Scientist: The target is a DNA-binding MarR family transcriptional regulator: MDRTDKEEFIFGSILLLSNKLQIMGDRILPDLTLKQWFLLLVISKMDADEKSVNTISSFIGSTRQNVKKMLIHLESKGFILIHKSQKDSRALNVELTKKSYQYFIDNANNAAQRVNSLFSDFSDKEIDTVKDFLEKFHGCVETYNGEDISNE

The starting binder is a nanobody: QVQLVESGGGSVQAGGSLRLSCAASGYTSSIDAMAWFRQAPGKGDERVAVILNLFGLTNYADSVKGRFTISQDNAKNTVYLQMNSLKPEDTALYYCASRDSKYETNKKTNWGQGTQVTVSS

This is the structural model for those sequences.
């Protein structure tokens, strides 16, 4: 394989594995899909004054409409509370409920054990190398998207 | 006792680059997020960049998008701000902030004292 073939393999494998990991995560997590769990994790890390649909959308790289749909579903399950601003009917504020924090506590060890078993055949050096690669690649993708906007 | 110490500020000409560092110490729990703020003379605080302790997810103010990059080194508990293509309007006191994590509703925000960045035309 030449370098271009390897680069294309990496690109395609990330897309394919994202789908397969989503199916796996949906089976493992009680009451939530993997995407719903990830959305709650992102919200849990944000400052209170940042928990708007626009900011959440920016962090996860999803459309505002898609994020809003997921948030409404999470509210129906009791994981979040959604509030509208009286001064701006388009502004949505999100709060995690006690159910969400309890969910993180109840499922932290099981999730960690499942991830650990996926990687049990890899050396620490392989893990470090891939982690560093993914960090750099994420930055390259962000820069590429920013350059297109700035250069246009 | 949580302490945040910034470094890397200074004076540069327009179009130049600087790299700021923020070292965090004294945490008893994990950190949820780290951020860079700036305060220009006569202006309010602006949150210029945020990095979550979740796969390195980032968010930037529109005024710096494409020019500034936030990153972190978890082994050293340090967050960085790479500032490229600096403009005179980037002149400000830059300071970092962090939020503690314990999967609780009551999260504490910690603030650094700041490092001055001056960009001359």
């Amino acid at each position: 394989m030449d370098r271009t073939d390897k680069e294309e393999f990496i690109f395609g494998s990330i897309l394919l594995l994202s789908n397969k990991l989503q199916i796996m995560g949906d089976r493992i997590l009680p009451d939530l899909t993997l995407k719903q769990w990830f959305l709650l994790l992102v919200i849990s890390k944000m400052d209170a004054d940042e928990k708007s649909v626009n900011t959440i959308s920016s962090f996860i790289g999803s459309t505002r409409q898609n994020v809003k749909k997921m948030l409404i579903h999470l509210e129906s399950k009791g994981f979040i509370l959604i509030h509208k601003s009286q001064k701006d009917s388009r502004a949505l504020n999100v709060e995690l409920t006690k159910k969400s924090y309890q969910y993180f506590i109840d499922n932290a060890n099981n999730a960690a054990q499942r991830v650990n078993s996926l990687f049990s055949d890899f050396s620490d050096k392989e893990i470090d190398t891939v982690k560093d690669f993914l960090e750099k690649f994420h930055g390259c993708v962000e820069t590429y998207n920013g350059e297109d906007i700035s250069n246009e | 006792q949580v302490q945040l110490v910034e470094s890397g500020g200074g004076s540069v000409q327009a179009g130049g680059s600087l790299r700021l560092s923020c070292a965090a110490s004294g945490y008893t729990s994990s950190i949820d997020a780290m951020a860079w703020f700036r305060q220009a003379p006569g202006k309010g605080d602006e949150r210029v960049a945020v990095i979550l302790n979740l796969f390195g997810l980032t968010n930037y103010a529109d005024s710096v998008k494409g020019r500034f990059t936030i990153s972190q080194d978890n082994a050293k508990n340090t967050v960085y701000l790479q500032m490229n293509s600096l403009k005179p309007e980037d002149t400000a006191l830059y300071y970092c902030a962090s939020r503690d994590s314990k999967y609780e509703t009551n999260k504490k925000t910690n603030w650094g004292q700041g490092t001055q960045v001056t960009v001359s035309s």

With residues numbered sequentially along each chain, how does it sit?

Colleague: All structures and outcomes here are computed, and none has been checked by experiment. The binder's CDR2 lays Val50, Leu52, Leu54, Phe55 and Leu57 over a helical patch including the target's Phe38, Leu41, Val42 and Phe59, while its Asn59 hydrogen-bonds to the target's Ser58. Nearby, the binder's Asp32 pairs with the target's Lys45, and framework Arg47 and CDR3 Arg99 meet an acidic target loop bearing Asp47, Asp49 and Glu50. CDR3 also reaches the target's Ser44, Tyr101 and Phe104.

Scientist: Can lysine in place of Asn106 and tyrosine in place of Lys108, both in CDR3, be regarded as beneficial for engagement?

Colleague: Yes, the pair is predicted to be beneficial, and this mutant becomes the working design. Neither original residue holds a steady contact. Tyr108 now rests against the target's Asp47 and hydrogen-bonds to it, as a ring with a hydroxyl can, while Lys106 only brushes that loop. The pose shifts, so the binder's Arg47 gains a salt bridge to Asp47 and its Asp32 loses Lys45. This mutant cannot tell us which substitution matters more.

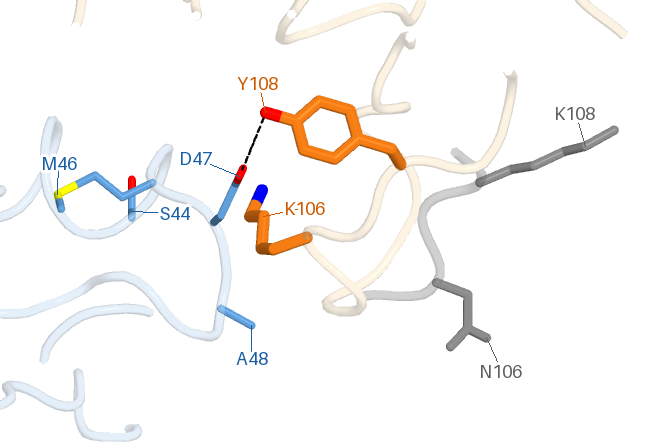
Lys106 and Tyr108 near the target's Ser44, Met46, Asp47 and Ala48, with the old binder laid onto the new pose, old side chains gray, new ones orange and target residues blue. The close-ups each come from a single predicted structure, whose polar contacts are dashed; the text follows the consensus of the predictions, so the two can differ.

Scientist: Does glutamine in place of Gly56, in CDR2, improve complementarity?

Colleague: No, predicted binding is essentially unchanged, so glycine stays. Glycine grazes the target's His138, whereas glutamine lies against its Glu135. There is apparently room for a side chain, but this neutral contact adds little.

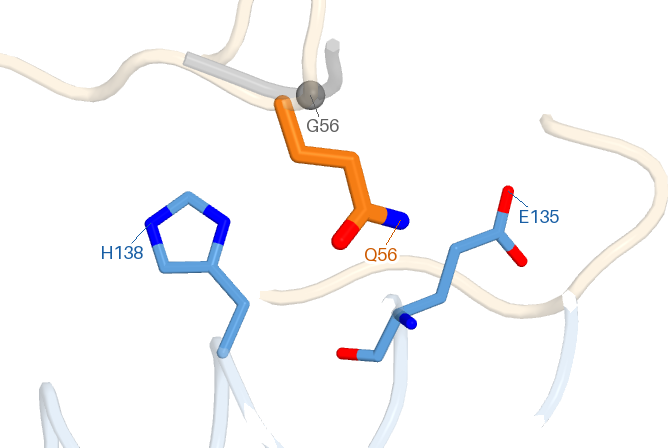
Glutamine in place of Gly56, with the target's Glu135 and His138.

Scientist: Would methionine in place of Leu52 and arginine in place of Asn59, both in CDR2, be considered affinity-maturing?

Colleague: No, predicted affinity erodes sharply, and both are dropped. The original residues lean on the target's Phe59, but the mutant cannot be placed with confidence. A long charged side chain may sit poorly by that ring, though there are no reliable new contacts to explain the loss.

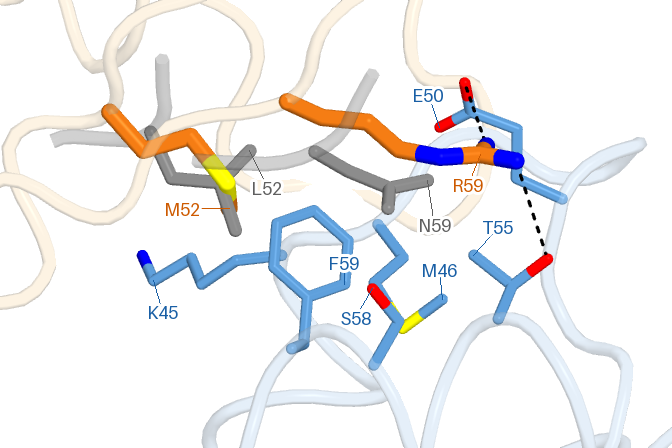
Methionine in place of Leu52 and arginine in place of Asn59, with the target's Lys45, Ser58, Phe59 and neighbours.

Scientist: How does a mutant with phenylalanine in place of Leu57, in CDR2, and tyrosine in place of Lys106 compare with the working design?

Colleague: It is predicted to underperform and is set aside. Phe57 keeps leucine's contacts with the target's Val42 and Phe59 and adds Phe38 and His138, while Tyr106 only skims Asp47. However, the pose moves and the binder's Val50 comes off Phe59. The larger ring may displace its neighbours, but either substitution could be responsible.

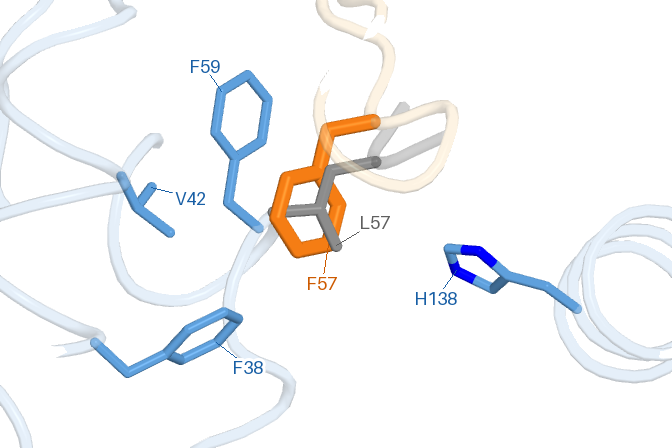
Phenylalanine in place of Leu57, with the target's Phe38, Val42, Phe59 and His138.

Scientist: What happens to predicted affinity with phenylalanine in place of Leu52 and tryptophan in place of Tyr108?

Colleague: It falls, so neither is kept. Phe52 retains the target's Phe59 and adds Lys45. Trp108 still hydrogen-bonds to the target's Asp47 but no longer nestles against it. That lost fit may outweigh the added contact, although the two effects are not separated.

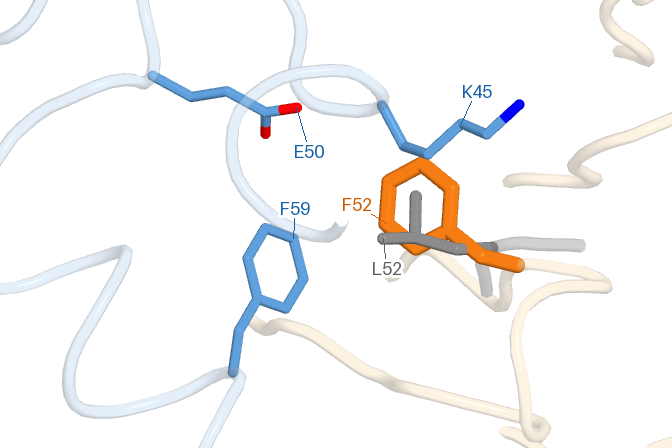
Phenylalanine in place of Leu52, with the target's Lys45, Glu50 and Phe59.

Scientist: Is tyrosine in place of Leu57 beneficial on its own?

Colleague: No, it is predicted to be detrimental, and leucine stays. Tyrosine hydrogen-bonds to the backbone of the target's Phe59 and reaches His138, but gives up Val42. The binder shifts, its Val50 and Asn59 lose their packing on Phe59, and Tyr108 loosens against Asp47. The new bond seems to cost too much of the surrounding fit.

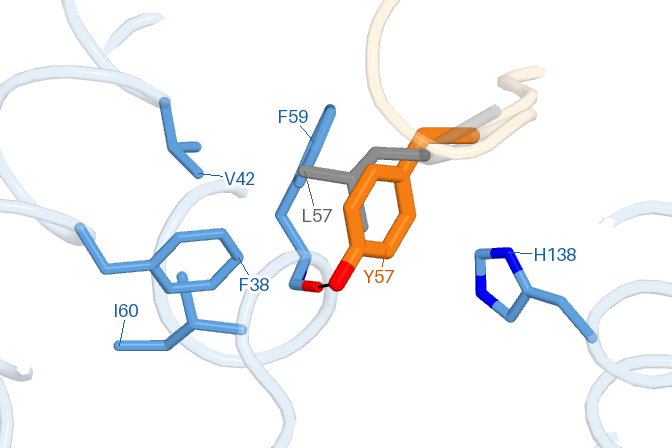
Tyrosine in place of Leu57, with the target's Phe38, Val42, Phe59, Ile60 and His138.

Scientist: Does phenylalanine in place of Leu54, in CDR2, improve the fit?

Colleague: No, modelled binding stays about the same, so the working design keeps leucine. Both side chains cover the target's Leu41, Val42 and Lys45. The ring adds Phe38, and the binder's Asn59 gains a hydrogen bond to Ser58. This spot seems to accept a larger hydrophobic group without rewarding it.

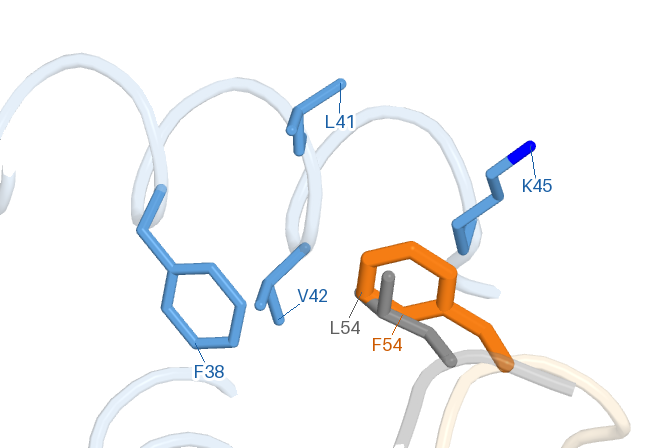
Phenylalanine in place of Leu54, with the target's Phe38, Leu41, Val42 and Lys45.

Scientist: Would glutamate in place of Asp32, in CDR1, count as affinity-maturing?

Colleague: Yes, it is predicted to mature affinity, and it joins the working design. Aspartate has no steady partner in the current pose, while glutamate lies against the target's Lys45. Its extra methylene probably lets the same charge reach the lysine. The binder's Arg99 also settles against the target's Asp47, and Lys106 gains a hydrogen bond to the Ser44 backbone.

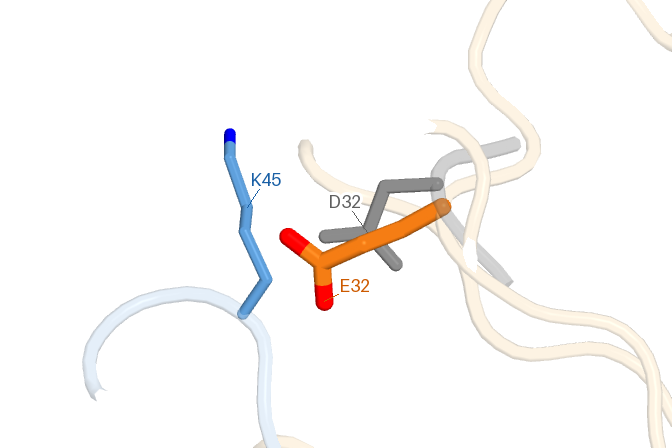
Glutamate in place of Asp32, with the target's Lys45.

Scientist: How does tyrosine in place of Lys106, by itself, compare with the working design?

Colleague: It probably underperforms, according to the prediction, so lysine remains. Lys106 now lies along the target's Asp47 and Ala48 and hydrogen-bonds to the backbone at Ser44 and Ala48. Tyrosine keeps the packing on Ala48 and finds a hydrogen bond to the target's Tyr101, but loses the rest. A flexible, positive side chain appears to suit this acidic loop better than a rigid ring.

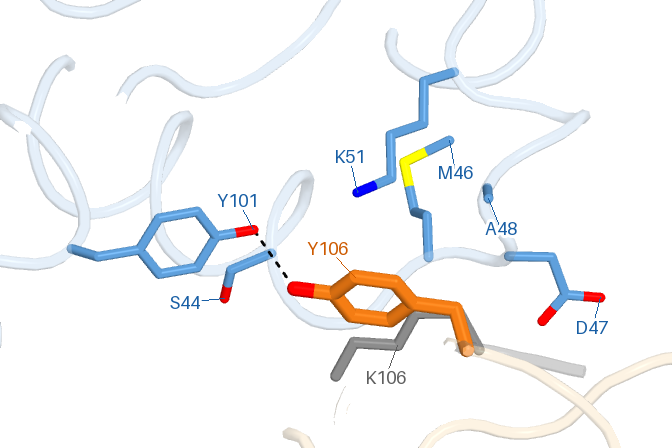
Tyrosine in place of Lys106, with the target's Ser44, Asp47, Ala48, Tyr101 and neighbours.

Scientist: How does predicted affinity change with arginine in place of Gly56 and aspartate in place of Tyr103, in CDR3?

Colleague: It rises, and both enter the working design. Where glycine barely reaches the target, Arg56 forms a salt bridge with its Glu135. Position 103 has no steady contact before or after. Since neutral glutamine at 56 brings no gain, the charge pairing is a plausible explanation, but Asp103 may also contribute.

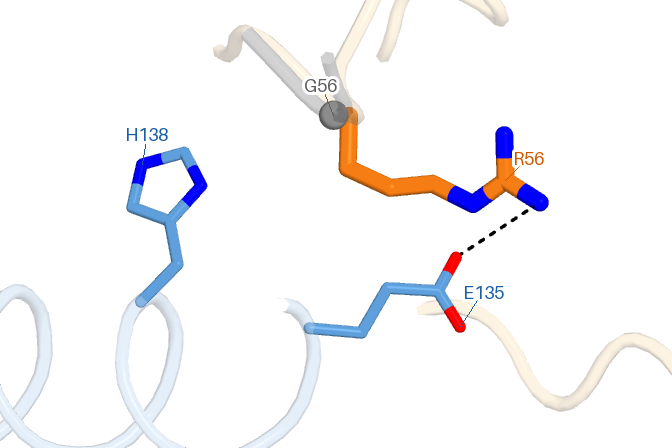
Arginine in place of Gly56, with the target's Glu135 and His138.

Scientist: Can tyrosine in place of Arg56 and tryptophan in place of Lys106 be regarded as beneficial?

Colleague: No, they are predicted to be strongly detrimental, and both are discarded. Tyr56 touches the target's Glu135 but cannot form the salt bridge. Trp106 merely grazes Ser44 and Ala48, without lysine's hydrogen bonds. Each removes a positive charge facing an acidic part of the target, so both may share in the loss.

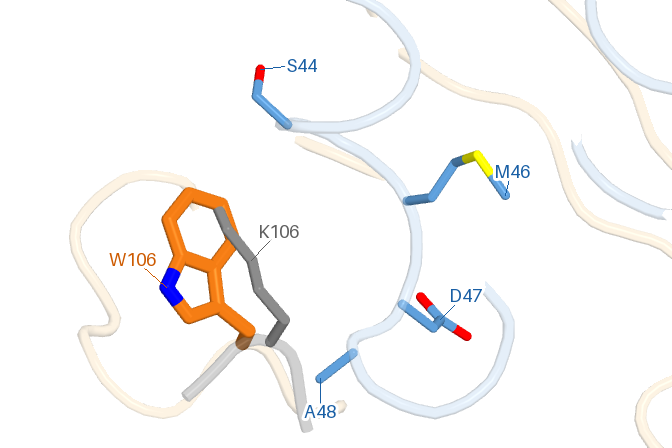
Tryptophan in place of Lys106, with the target's Ser44, Met46, Asp47 and Ala48.

Scientist: Does restoring lysine in place of Tyr108 improve complementarity?

Colleague: No, predicted binding worsens greatly, so tyrosine stays. Despite its charge, Lys108 finds no steady partner, whereas tyrosine both packs on and bonds to the target's Asp47. The pose changes, the binder's Arg47 loses its salt bridge to that aspartate, and Lys106 loses part of its grip on the loop. This single substitution suggests that Tyr108 holds its neighbours in position.

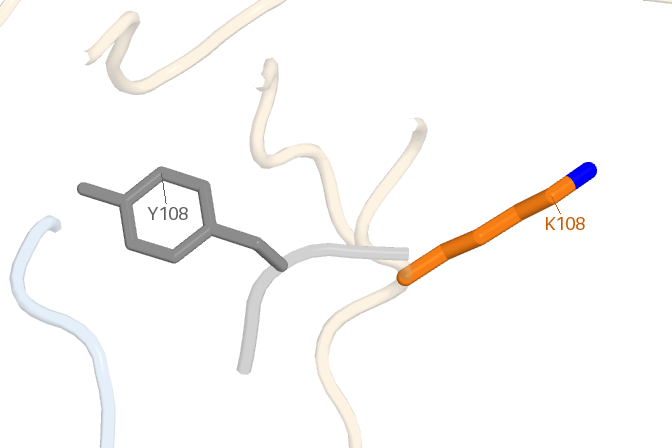
Lysine in place of Tyr108, with the old binder laid onto the new pose and no target residue close enough to draw.

Scientist: Would proline in place of both Val50 and Leu57, in CDR2, mature affinity?

Colleague: No, predicted affinity drops steeply, and the working design is unchanged. Both prolines still meet the target's Phe59, though position 57 loses Val42, and the binder's Arg47 and Leu52 even gain contacts. That hardly explains so large a loss. Proline restricts the backbone and lacks an amide hydrogen, so it may strain CDR2.

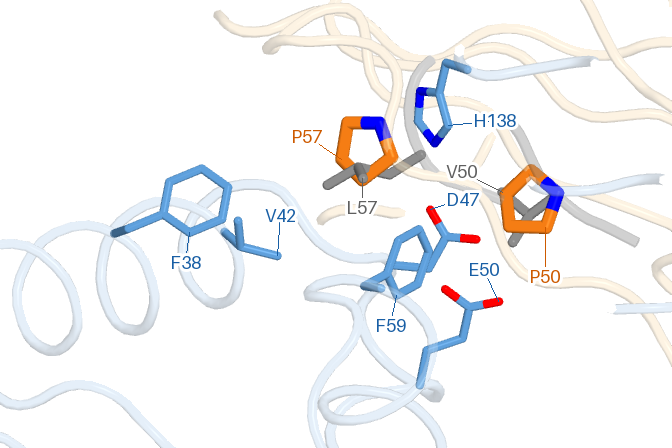
Prolines in place of Val50 and Leu57, with the target's Phe38, Val42, Phe59 and neighbours.

Scientist: How do glutamine in place of Glu32 and tyrosine in place of Phe55, in CDR2, affect the binder?

Colleague: The mutant is expected to underperform the working design and is not kept. Uncharged Gln32 loses glutamate's salt bridge and scarcely meets the target's Lys45. Tyr55 stays on the target's Phe38, but the hydrogen bond from the binder's backbone to His138 disappears. Either loss could matter.

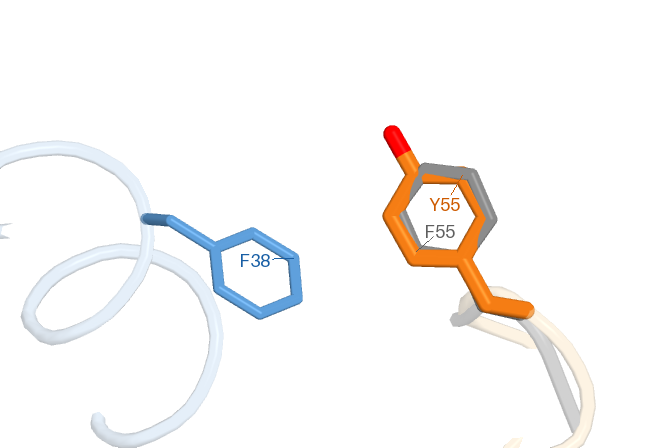
Tyrosine in place of Phe55, with the target's Phe38.

Scientist: What change in predicted affinity comes with alanine in place of Phe55 and phenylalanine in place of Leu57?

Colleague: It falls a long way, so neither carries forward. Alanine gives up both the target's Phe38 and the bond to His138, and Lys106 loses its backbone bond to the target's Ala48. Phe57 adds Phe38 to leucine's contacts, but apparently cannot stand in for the ring at 55, and may carry a cost itself.

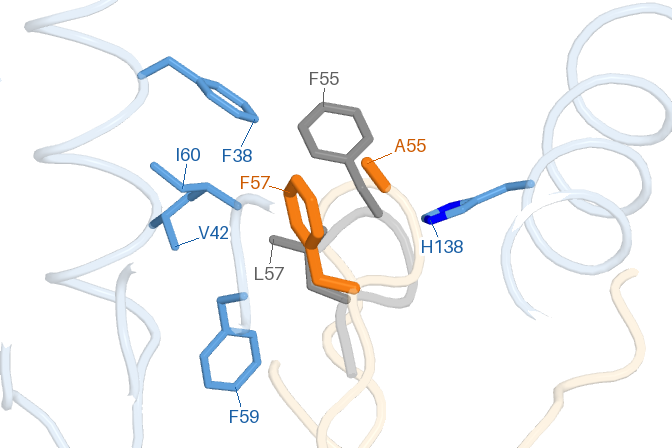
Alanine in place of Phe55 and phenylalanine in place of Leu57, with the target's Phe38, Val42, Phe59, Ile60 and His138.

Scientist: Are methionine in place of Leu57 and phenylalanine in place of Asn59 beneficial for engagement?

Colleague: No, together they are predicted to be detrimental, and both are left out. Met57 keeps leucine's contacts and adds the target's Phe38. The new ring at 59 lies against the target's Thr55 and Phe59 but cannot make asparagine's hydrogen bond to Ser58. The extra hydrophobic contact may not repay that loss.

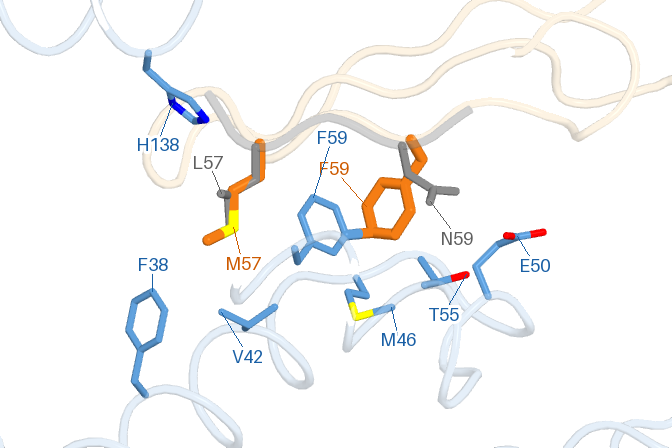
Methionine in place of Leu57 and phenylalanine in place of Asn59, with the target's Phe38, Val42, Thr55, Phe59 and neighbours.

Scientist: Which design comes out best overall?

Colleague: The working design with Glu32, Arg56, Asp103, Lys106 and Tyr108. It is predicted to bind far better than the start, with moderate confidence in the modelled interface.

Its sequence is: QVQLVESGGGSVQAGGSLRLSCAASGYTSSIEAMAWFRQAPGKGDERVAVILNLFRLTNYADSVKGRFTISQDNAKNTVYLQMNSLKPEDTALYYCASRDSKDETKKYTNWGQGTQVTVSS

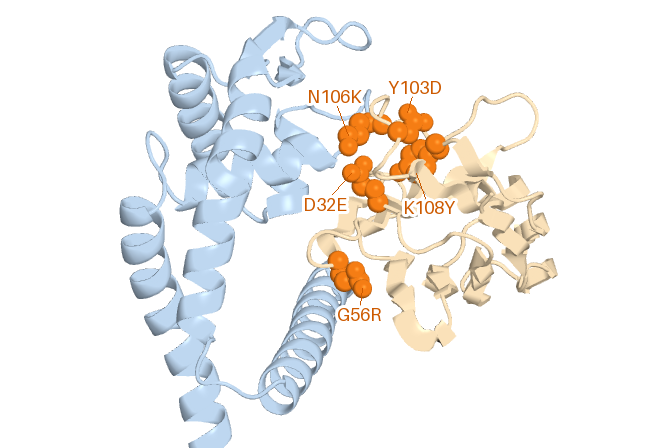
The whole final complex, with the target pale blue, the binder pale orange and side chains that differ from the start as orange spheres.

Scientist: So what does this target want from a binder?

Colleague: The predictions favor a hydrophobic CDR2 surrounded by well-placed polar groups. The binder's Val50, Leu52, Leu54, Phe55 and Leu57 cover the target's Phe38, Leu41, Val42 and Phe59, with Asn59 bonding to Ser58. Position 54 takes leucine or phenylalanine, but no mutant replacing Leu57 does as well.

Around that patch, they favor a long acidic side chain at 32 for the target's Lys45 and, less certainly, arginine at 56 for its Glu135. The target's acidic loop is held by the binder's Arg47, Arg99, flexible Lys106 and especially Tyr108, which supplies both packing and a hydrogen bond.

They disfavor aromatic rings at 57 and 106, lysine at 108, and the combinations that put prolines in CDR2, shrink Phe55 or replace Asn59. Touching more of the target does not seem to help when it disturbs the fit already there.